Scientist: The target is a NUDIX hydrolase from Salinisphaera, possibly one domain of it: MQPRFDAAFAIVLDRASRVLLCHRTDRDAWNLPGGGRAPGESPRKTLLREVAEETGLRVALARHVGRYRVPSQGVVVETWQCTVVGGNLRCSDEADRVGWFFHTALPATTLPRHVERVADALAGDPRVLRRTQ

The starting binder is a nanobody: QVQLVESGGGLVQAGDSLRLSCAASGLTSSIETLGWFRQAPGREREFVASITWSGDTSYGTDSVKGRFAISRDNAKNTMYLQMNSLKPEDTAVYYCAASTSRRHPFDYSYWGQGTQVTVSS

The two are predicted to dock like this:
Amino acid sequence: MQPRFDAAFAIVLDRASRVLLCHRTDRDAWNLPGGGRAPGESPRKTLLREVAEETGLRVALARHVGRYRVPSQGVVVETWQCTVVGGNLRCSDEADRVGWFFHTALPATTLPRHVERVADALAGDPRVLRRTQ
Amino acid sequence: QVQLVESGGGLVQAGDSLRLSCAASGLTSSIETLGWFRQAPGREREFVASITWSGDTSYGTDSVKGRFAISRDNAKNTMYLQMNSLKPEDTAVYYCAASTSRRHPFDYSYWGQGTQVTVSS
Repeated sequence: MQPRFDAAFAIVLDRASRVLLCHRTDRDAWNLPGGGRAPGESPRKTLLREVAEETGLRVALARHVGRYRVPSQGVVVETWQCTVVGGNLRCSDEADRVGWFFHTALPATTLPRHVERVADALAGDPRVLRRTQ
Repeated sequence: QVQLVESGGGLVQAGDSLRLSCAASGLTSSIETLGWFRQAPGREREFVASITWSGDTSYGTDSVKGRFAISRDNAKNTMYLQMNSLKPEDTAVYYCAASTSRRHPFDYSYWGQGTQVTVSS
């Protein structure tokens, strides 16, 4: 039985350990690729669909980073580390810029909760985190 | 592009029920999620409940979940919050909010003006 979740976001790393981020079309902010669960979707299905739709990349799940409770939004967010297995990077309707960033040099307008998720993924703890944001 | 108007607030006694309504207009087909928030004087705004386009619901606390129920009528573009067993602690201005972002469905960009709920002991 899969625990309930409302959204999933991917920490997509390249070989240089740079993180894939998307710039939102609706505001000056950078975020991880991902989004809300569609009915019946697992975290895997949500992530594969959202990453492909937003960035053109196909990914494989590498590691479950954590489950994040966000009380101010009333949601549970899944975060997974992923690797690229295909596709070609491109912009989309909801992402007008996409790019690879070292975690030490993320854009200043990166959503604070997503900055924390990146840090969690790169901290090296093999356990699945349970965190409140 | 989306306008939200709350109604149904008022002064009630502890133990009473109220039903809040949130009427949406404008580009309502773009709404992914509707939510209720509340703010008491001197406190930060608090998440109460949400409902997605597909009907998934979420509640802020166990106390709220046991007493409050969110629903929506897509034909009328109206969301409801049924509040039962009201307590003085529920006294707040209640706000309706909407997200139109498919990727960030819980990132609310549109807000109503609020409706006051006052629960006397």

Where do they meet?

Colleague: The nanobody's CDR3 lies among the target's acidic E54 and E94, basic R24 and R27, and glycines G34 to G36. Its CDR2 and framework F47 meet the neighboring stretch around target G74. Numbering is sequential along each chain, with no antibody scheme. All structures and binding effects here are computed rather than measured.

Scientist: Each round is compared with the best design so far, the reference. What does S101->H in the binder's CDR3 do?

Colleague: It is predicted to be tolerated, with binding about unchanged. Serine has no steady partner, whereas histidine touches and hydrogen-bonds to target D26. The added contact brings no evident gain, so S101 stays.

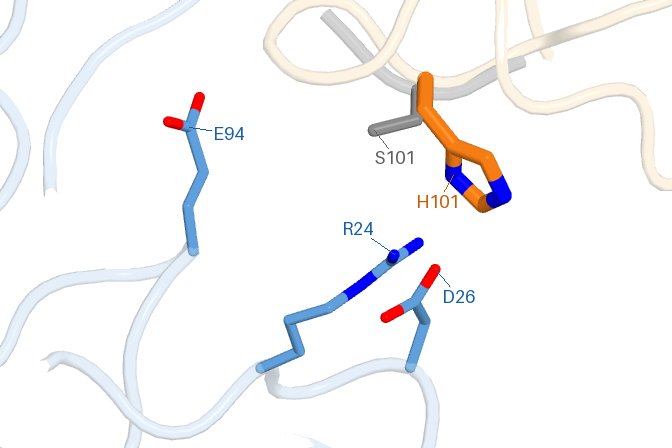
S101->H near target R24, D26 and E94, with the old side chain gray, the new one orange and target residues blue. In every panel, a dashed line is a polar contact in that particular model; a bond that most other predictions lack is treated as absent in the text.

Scientist: And F106->Q, further along CDR3?

Colleague: It is predicted to bind far more weakly. Phenylalanine rests against target D6, Q73 and V75, and its backbone hydrogen-bonds to Q73. The glutamine variant cannot be placed reliably, but a flexible polar chain is plausibly a poor substitute for that ring.

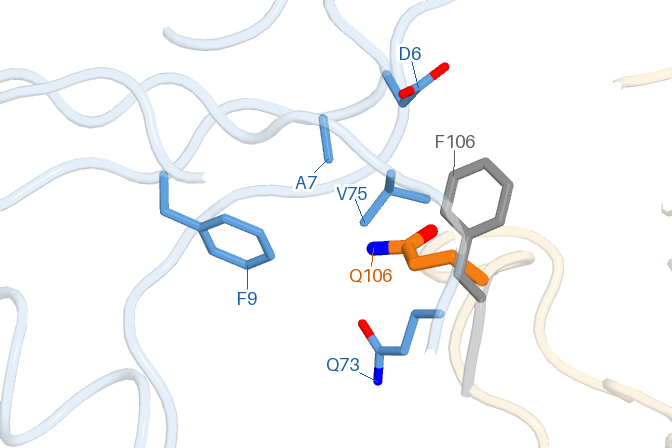
F106->Q with target D6, A7, F9, Q73 and V75.

Scientist: What about F106->L?

Colleague: That is also expected to hurt greatly, and the binding geometry is uncertain. Leucine keeps the hydrophobic character, which suggests that the patch around target V75 also needs the ring's size or flatness.

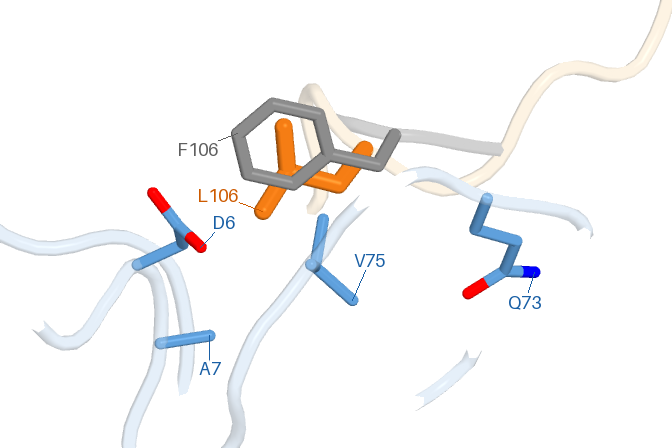
F106->L with target D6, A7, Q73 and V75.

Scientist: How does R102->G in CDR3 fare?

Colleague: It is predicted to bind worse. The arginine sits near target R49, so removing it might seem to relieve repulsion. No dependable structure explains the loss, though glycine may leave the loop too flexible.

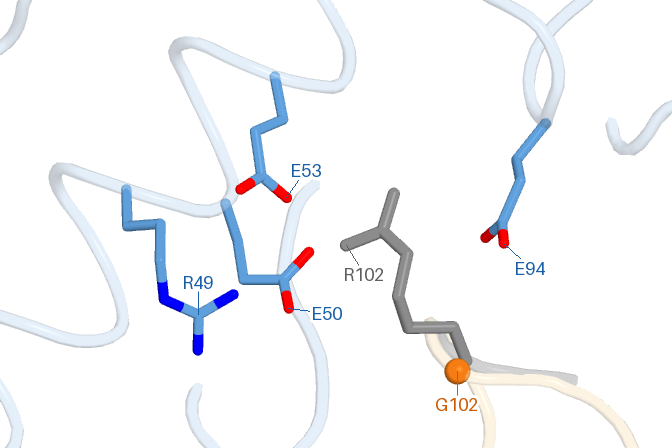
R102->G with target R49, E50, E53 and E94.

Scientist: And R102->K?

Colleague: Predicted binding is about the same, and arginine stays. Lysine keeps the charge and grazes target G36. Binder R103 gains a backbone hydrogen bond with G36, while binder F106 loses its bond to target Q73. A long, positive side chain seems acceptable despite R49.

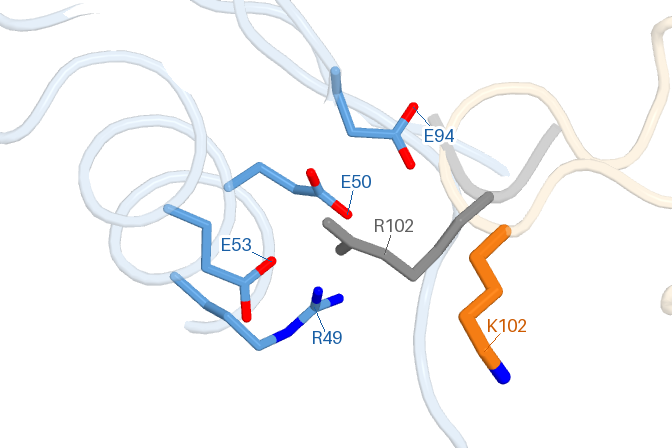
R102->K with target R49, E50, E53 and E94.

Scientist: What happens next door with R103->P?

Colleague: The modelled interface deteriorates sharply. Arginine forms a salt bridge with target E54, lies against E94, and hydrogen-bonds to N31 and the G34 backbone. The variant's placement is unclear, but proline cannot donate those bonds and may distort the loop.

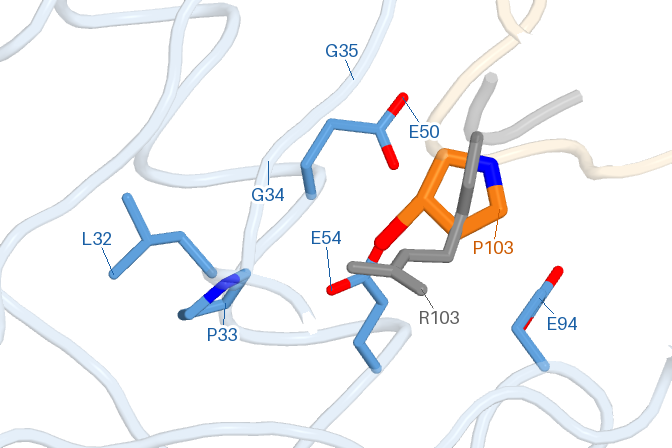
R103->P with target L32, G34, E50, E54 and E94.

Scientist: What about S50->L in CDR2?

Colleague: It is predicted to bind better and becomes the reference. Serine makes no lasting contact, while leucine reaches target G74. Glycine leaves its backbone accessible, and covering it probably helps, even though binder F106 loses its hydrogen bond to target Q73.

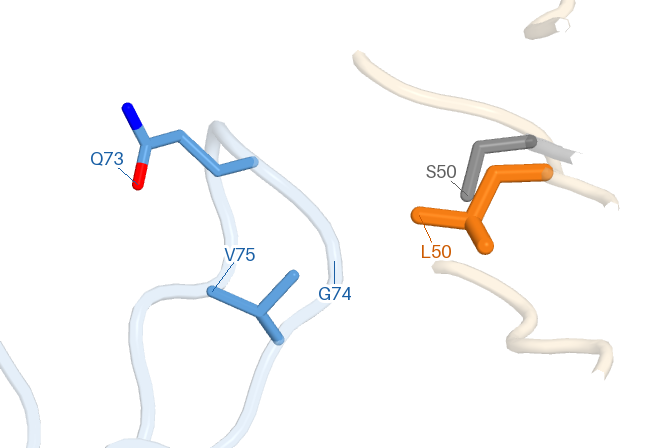
S50->L with target Q73, G74 and V75.

Scientist: With L50 in place, what does S58->L in CDR2 do?

Colleague: It is predicted to be very damaging. This serine hydrogen-bonds to the backbone of target G74, which leucine's side chain cannot do. Added bulk may also matter, although there is no trustworthy arrangement to inspect.

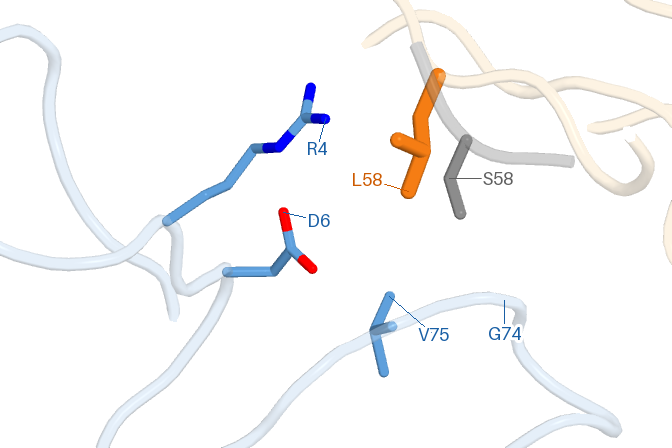
S58->L with target R4, D6, G74 and V75.

Scientist: Back in CDR3, how about F106->W?

Colleague: It is predicted to bind more weakly. Phenylalanine still sits against target D6, Q73 and V75, while tryptophan's position is unresolved. The larger ring may be too big for that space.

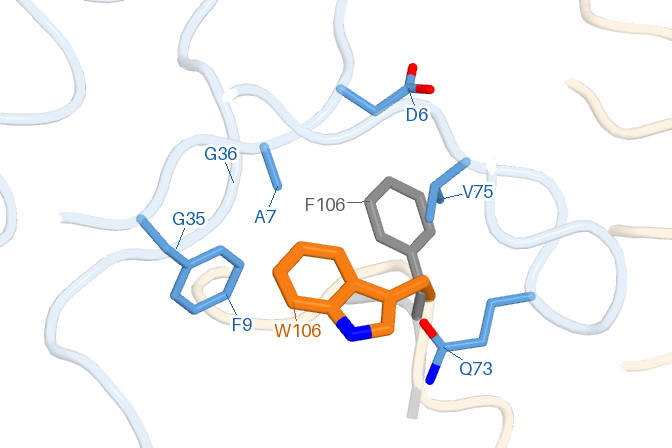
F106->W with target D6, A7, F9, Q73 and V75.

Scientist: And S54->N in CDR2?

Colleague: It is expected to hurt. Both serine and asparagine lie against target P39, so the contacts do not explain the difference.

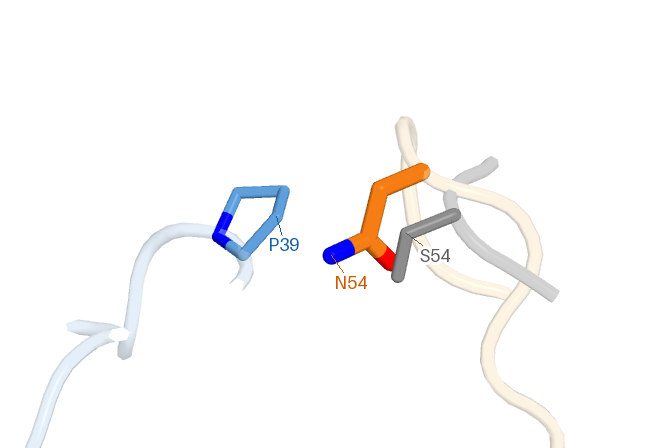
S54->N with target P39.

Scientist: What does R103->H do in CDR3?

Colleague: It is predicted to bind far more tightly, making S50->L + R103->H the reference. Before this mutation, arginine touches target E54 and forms a salt bridge with E94. Histidine stays against both, hydrogen-bonds to E50 and the G34 backbone, and bonds to E94 through its own backbone. Binder S101 and R102 also gain hydrogen bonds to E94, and binder H104 settles against target N31. A compact polar ring may let the whole loop seat better.

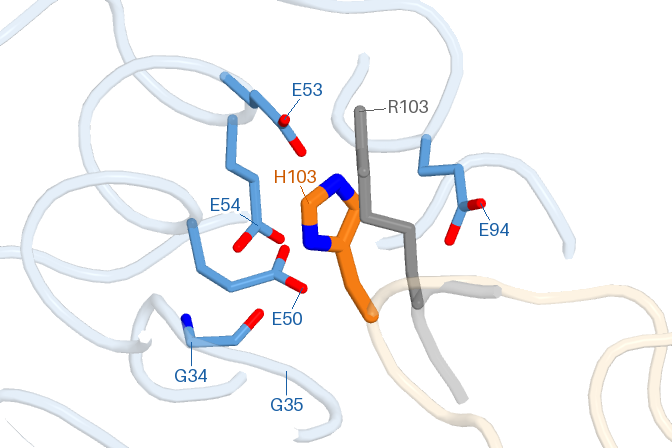
R103->H with target G34, G35, E50, E53, E54 and E94.

Scientist: From there, what about L50->A in CDR2?

Colleague: The modelled interface deteriorates greatly. Leucine now only brushes target Q73, G74 and V75, and alanine has no steady contact. Binder P105 gains contact with target G36, but binder W53 and S54 leave target P39, and binder S101 loses its bond to target E94. Leucine may therefore support the surrounding loops.

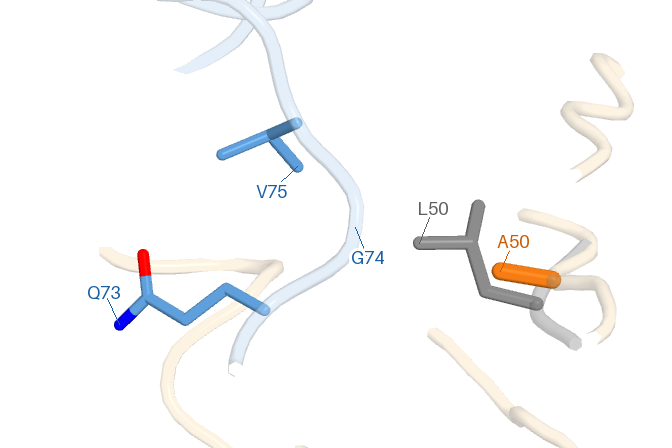
L50->A with target Q73, G74 and V75.

Scientist: And D56->V, also in CDR2?

Colleague: It is predicted to bind much worse. Aspartate forms a salt bridge with target R37, while valine finds no stable partner. Losing that charge pair is the likely cause.

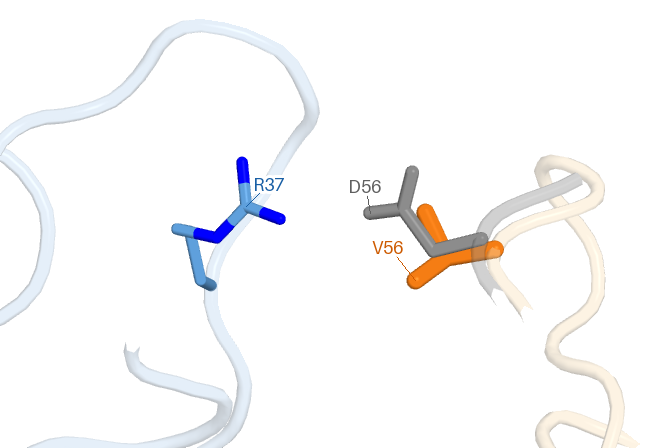
D56->V with target R37.

Scientist: How does the adjacent T57->P fare?

Colleague: It is expected to hurt badly. Threonine only skims target R4, and proline makes no lasting contact. Binder W53 loses target P39, although binder P105 gains target G36. Proline's restricted backbone may reshape CDR2.

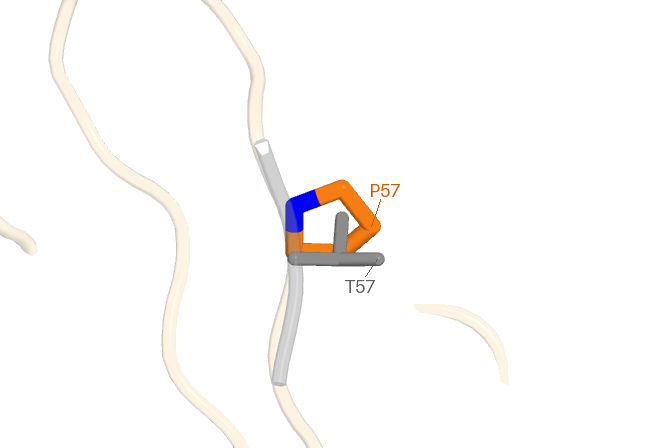
T57->P, with no target residue close enough to draw.

Scientist: What about H104->Q in CDR3?

Colleague: The modelled interface improves, and this mutation joins the reference. Histidine contacts target R24 and N31, hydrogen-bonding to the latter. Glutamine touches both, adds F9, and bonds to the L32 backbone instead. Binder H103 also gains contact with target E50 and E53 and a hydrogen bond to E54. The flexible amide may reach further while letting its neighbor fit more closely.

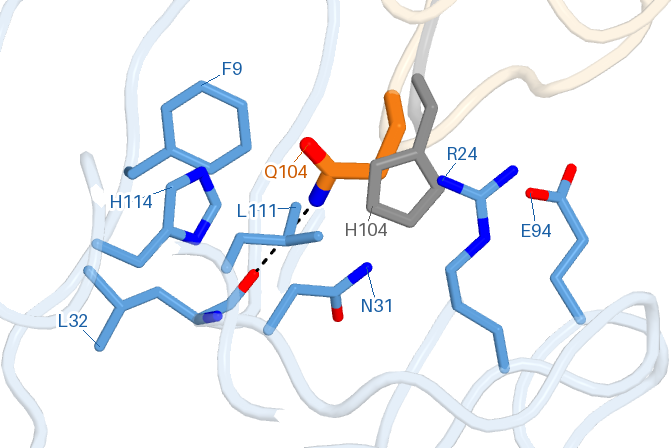
H104->Q with target F9, R24, N31, L32, E94, L111 and H114.

Scientist: And R102->W on that reference?

Colleague: It is predicted to be highly damaging. By now arginine forms salt bridges with target E53, D93 and E94, and its backbone bonds to G36 and E94. The variant has no reliable placement, but a bulky neutral ring presumably cannot replace those charge pairs.

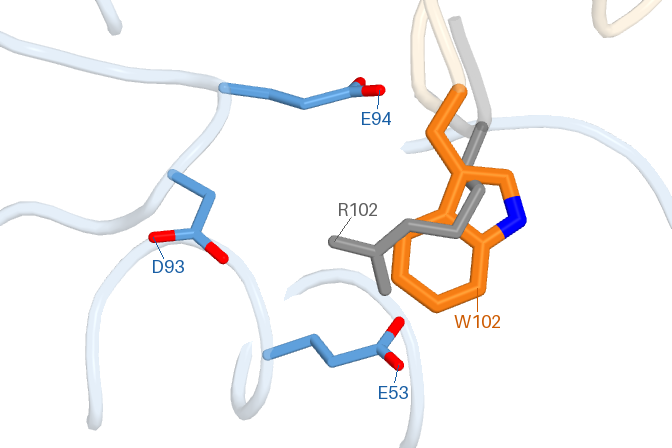
R102->W with target E53, D93 and E94.

Scientist: What does F106->W do with H103 and Q104 present?

Colleague: It is predicted to bind far more weakly. Phenylalanine now fits against target D6, A7, Q73 and V75, with its backbone bond to Q73 restored. Tryptophan again yields no credible arrangement, consistent with a space suited to the smaller ring.

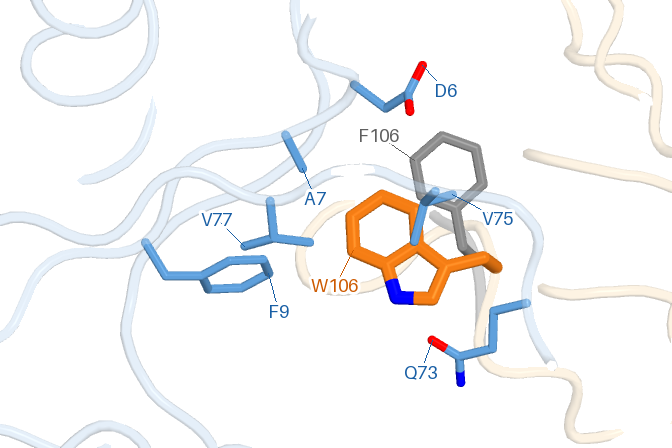
F106->W with target D6, A7, F9, Q73, V75 and V77.

Scientist: Which design is best overall?

Colleague: S50->L + R103->H + H104->Q is predicted to bind far better than the start, with a confidently modelled interface. Its sequence is: QVQLVESGGGLVQAGDSLRLSCAASGLTSSIETLGWFRQAPGREREFVALITWSGDTSYGTDSVKGRFAISRDNAKNTMYLQMNSLKPEDTAVYYCAASTSRHQPFDYSYWGQGTQVTVSS

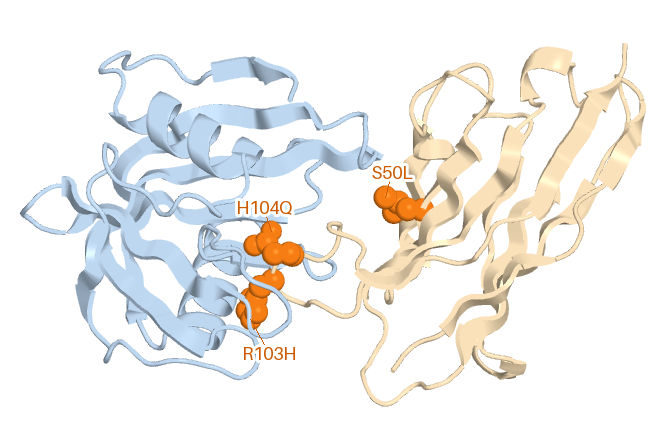
The final complex, with the target pale blue, the binder pale orange and the side chains changed by S50->L + R103->H + H104->Q as orange spheres.

Scientist: So what does this target want from a binder?

Colleague: In CDR3, the predictions favor a long, positive side chain at 102 facing target E53, D93 and E94, histidine at 103 beside target E50 and E54, and glutamine at 104 reaching the target's L32 backbone. At binder position 106 they prefer phenylalanine to glutamine, leucine or tryptophan. Binder D107 pairs with target R24 and R27, and binder F47 covers target S72 to G74, though neither is varied.

In CDR2, they favor leucine at 50, serine at 54 beside target P39, and serine at 58 bonding to target G74. Aspartate is preferred to valine at 56, although its bridge to target R37 is not among the final contacts. They argue against proline at binder positions 57 and 103, glycine or tryptophan at 102, and shrinking residue 50 merely because its contacts look slight.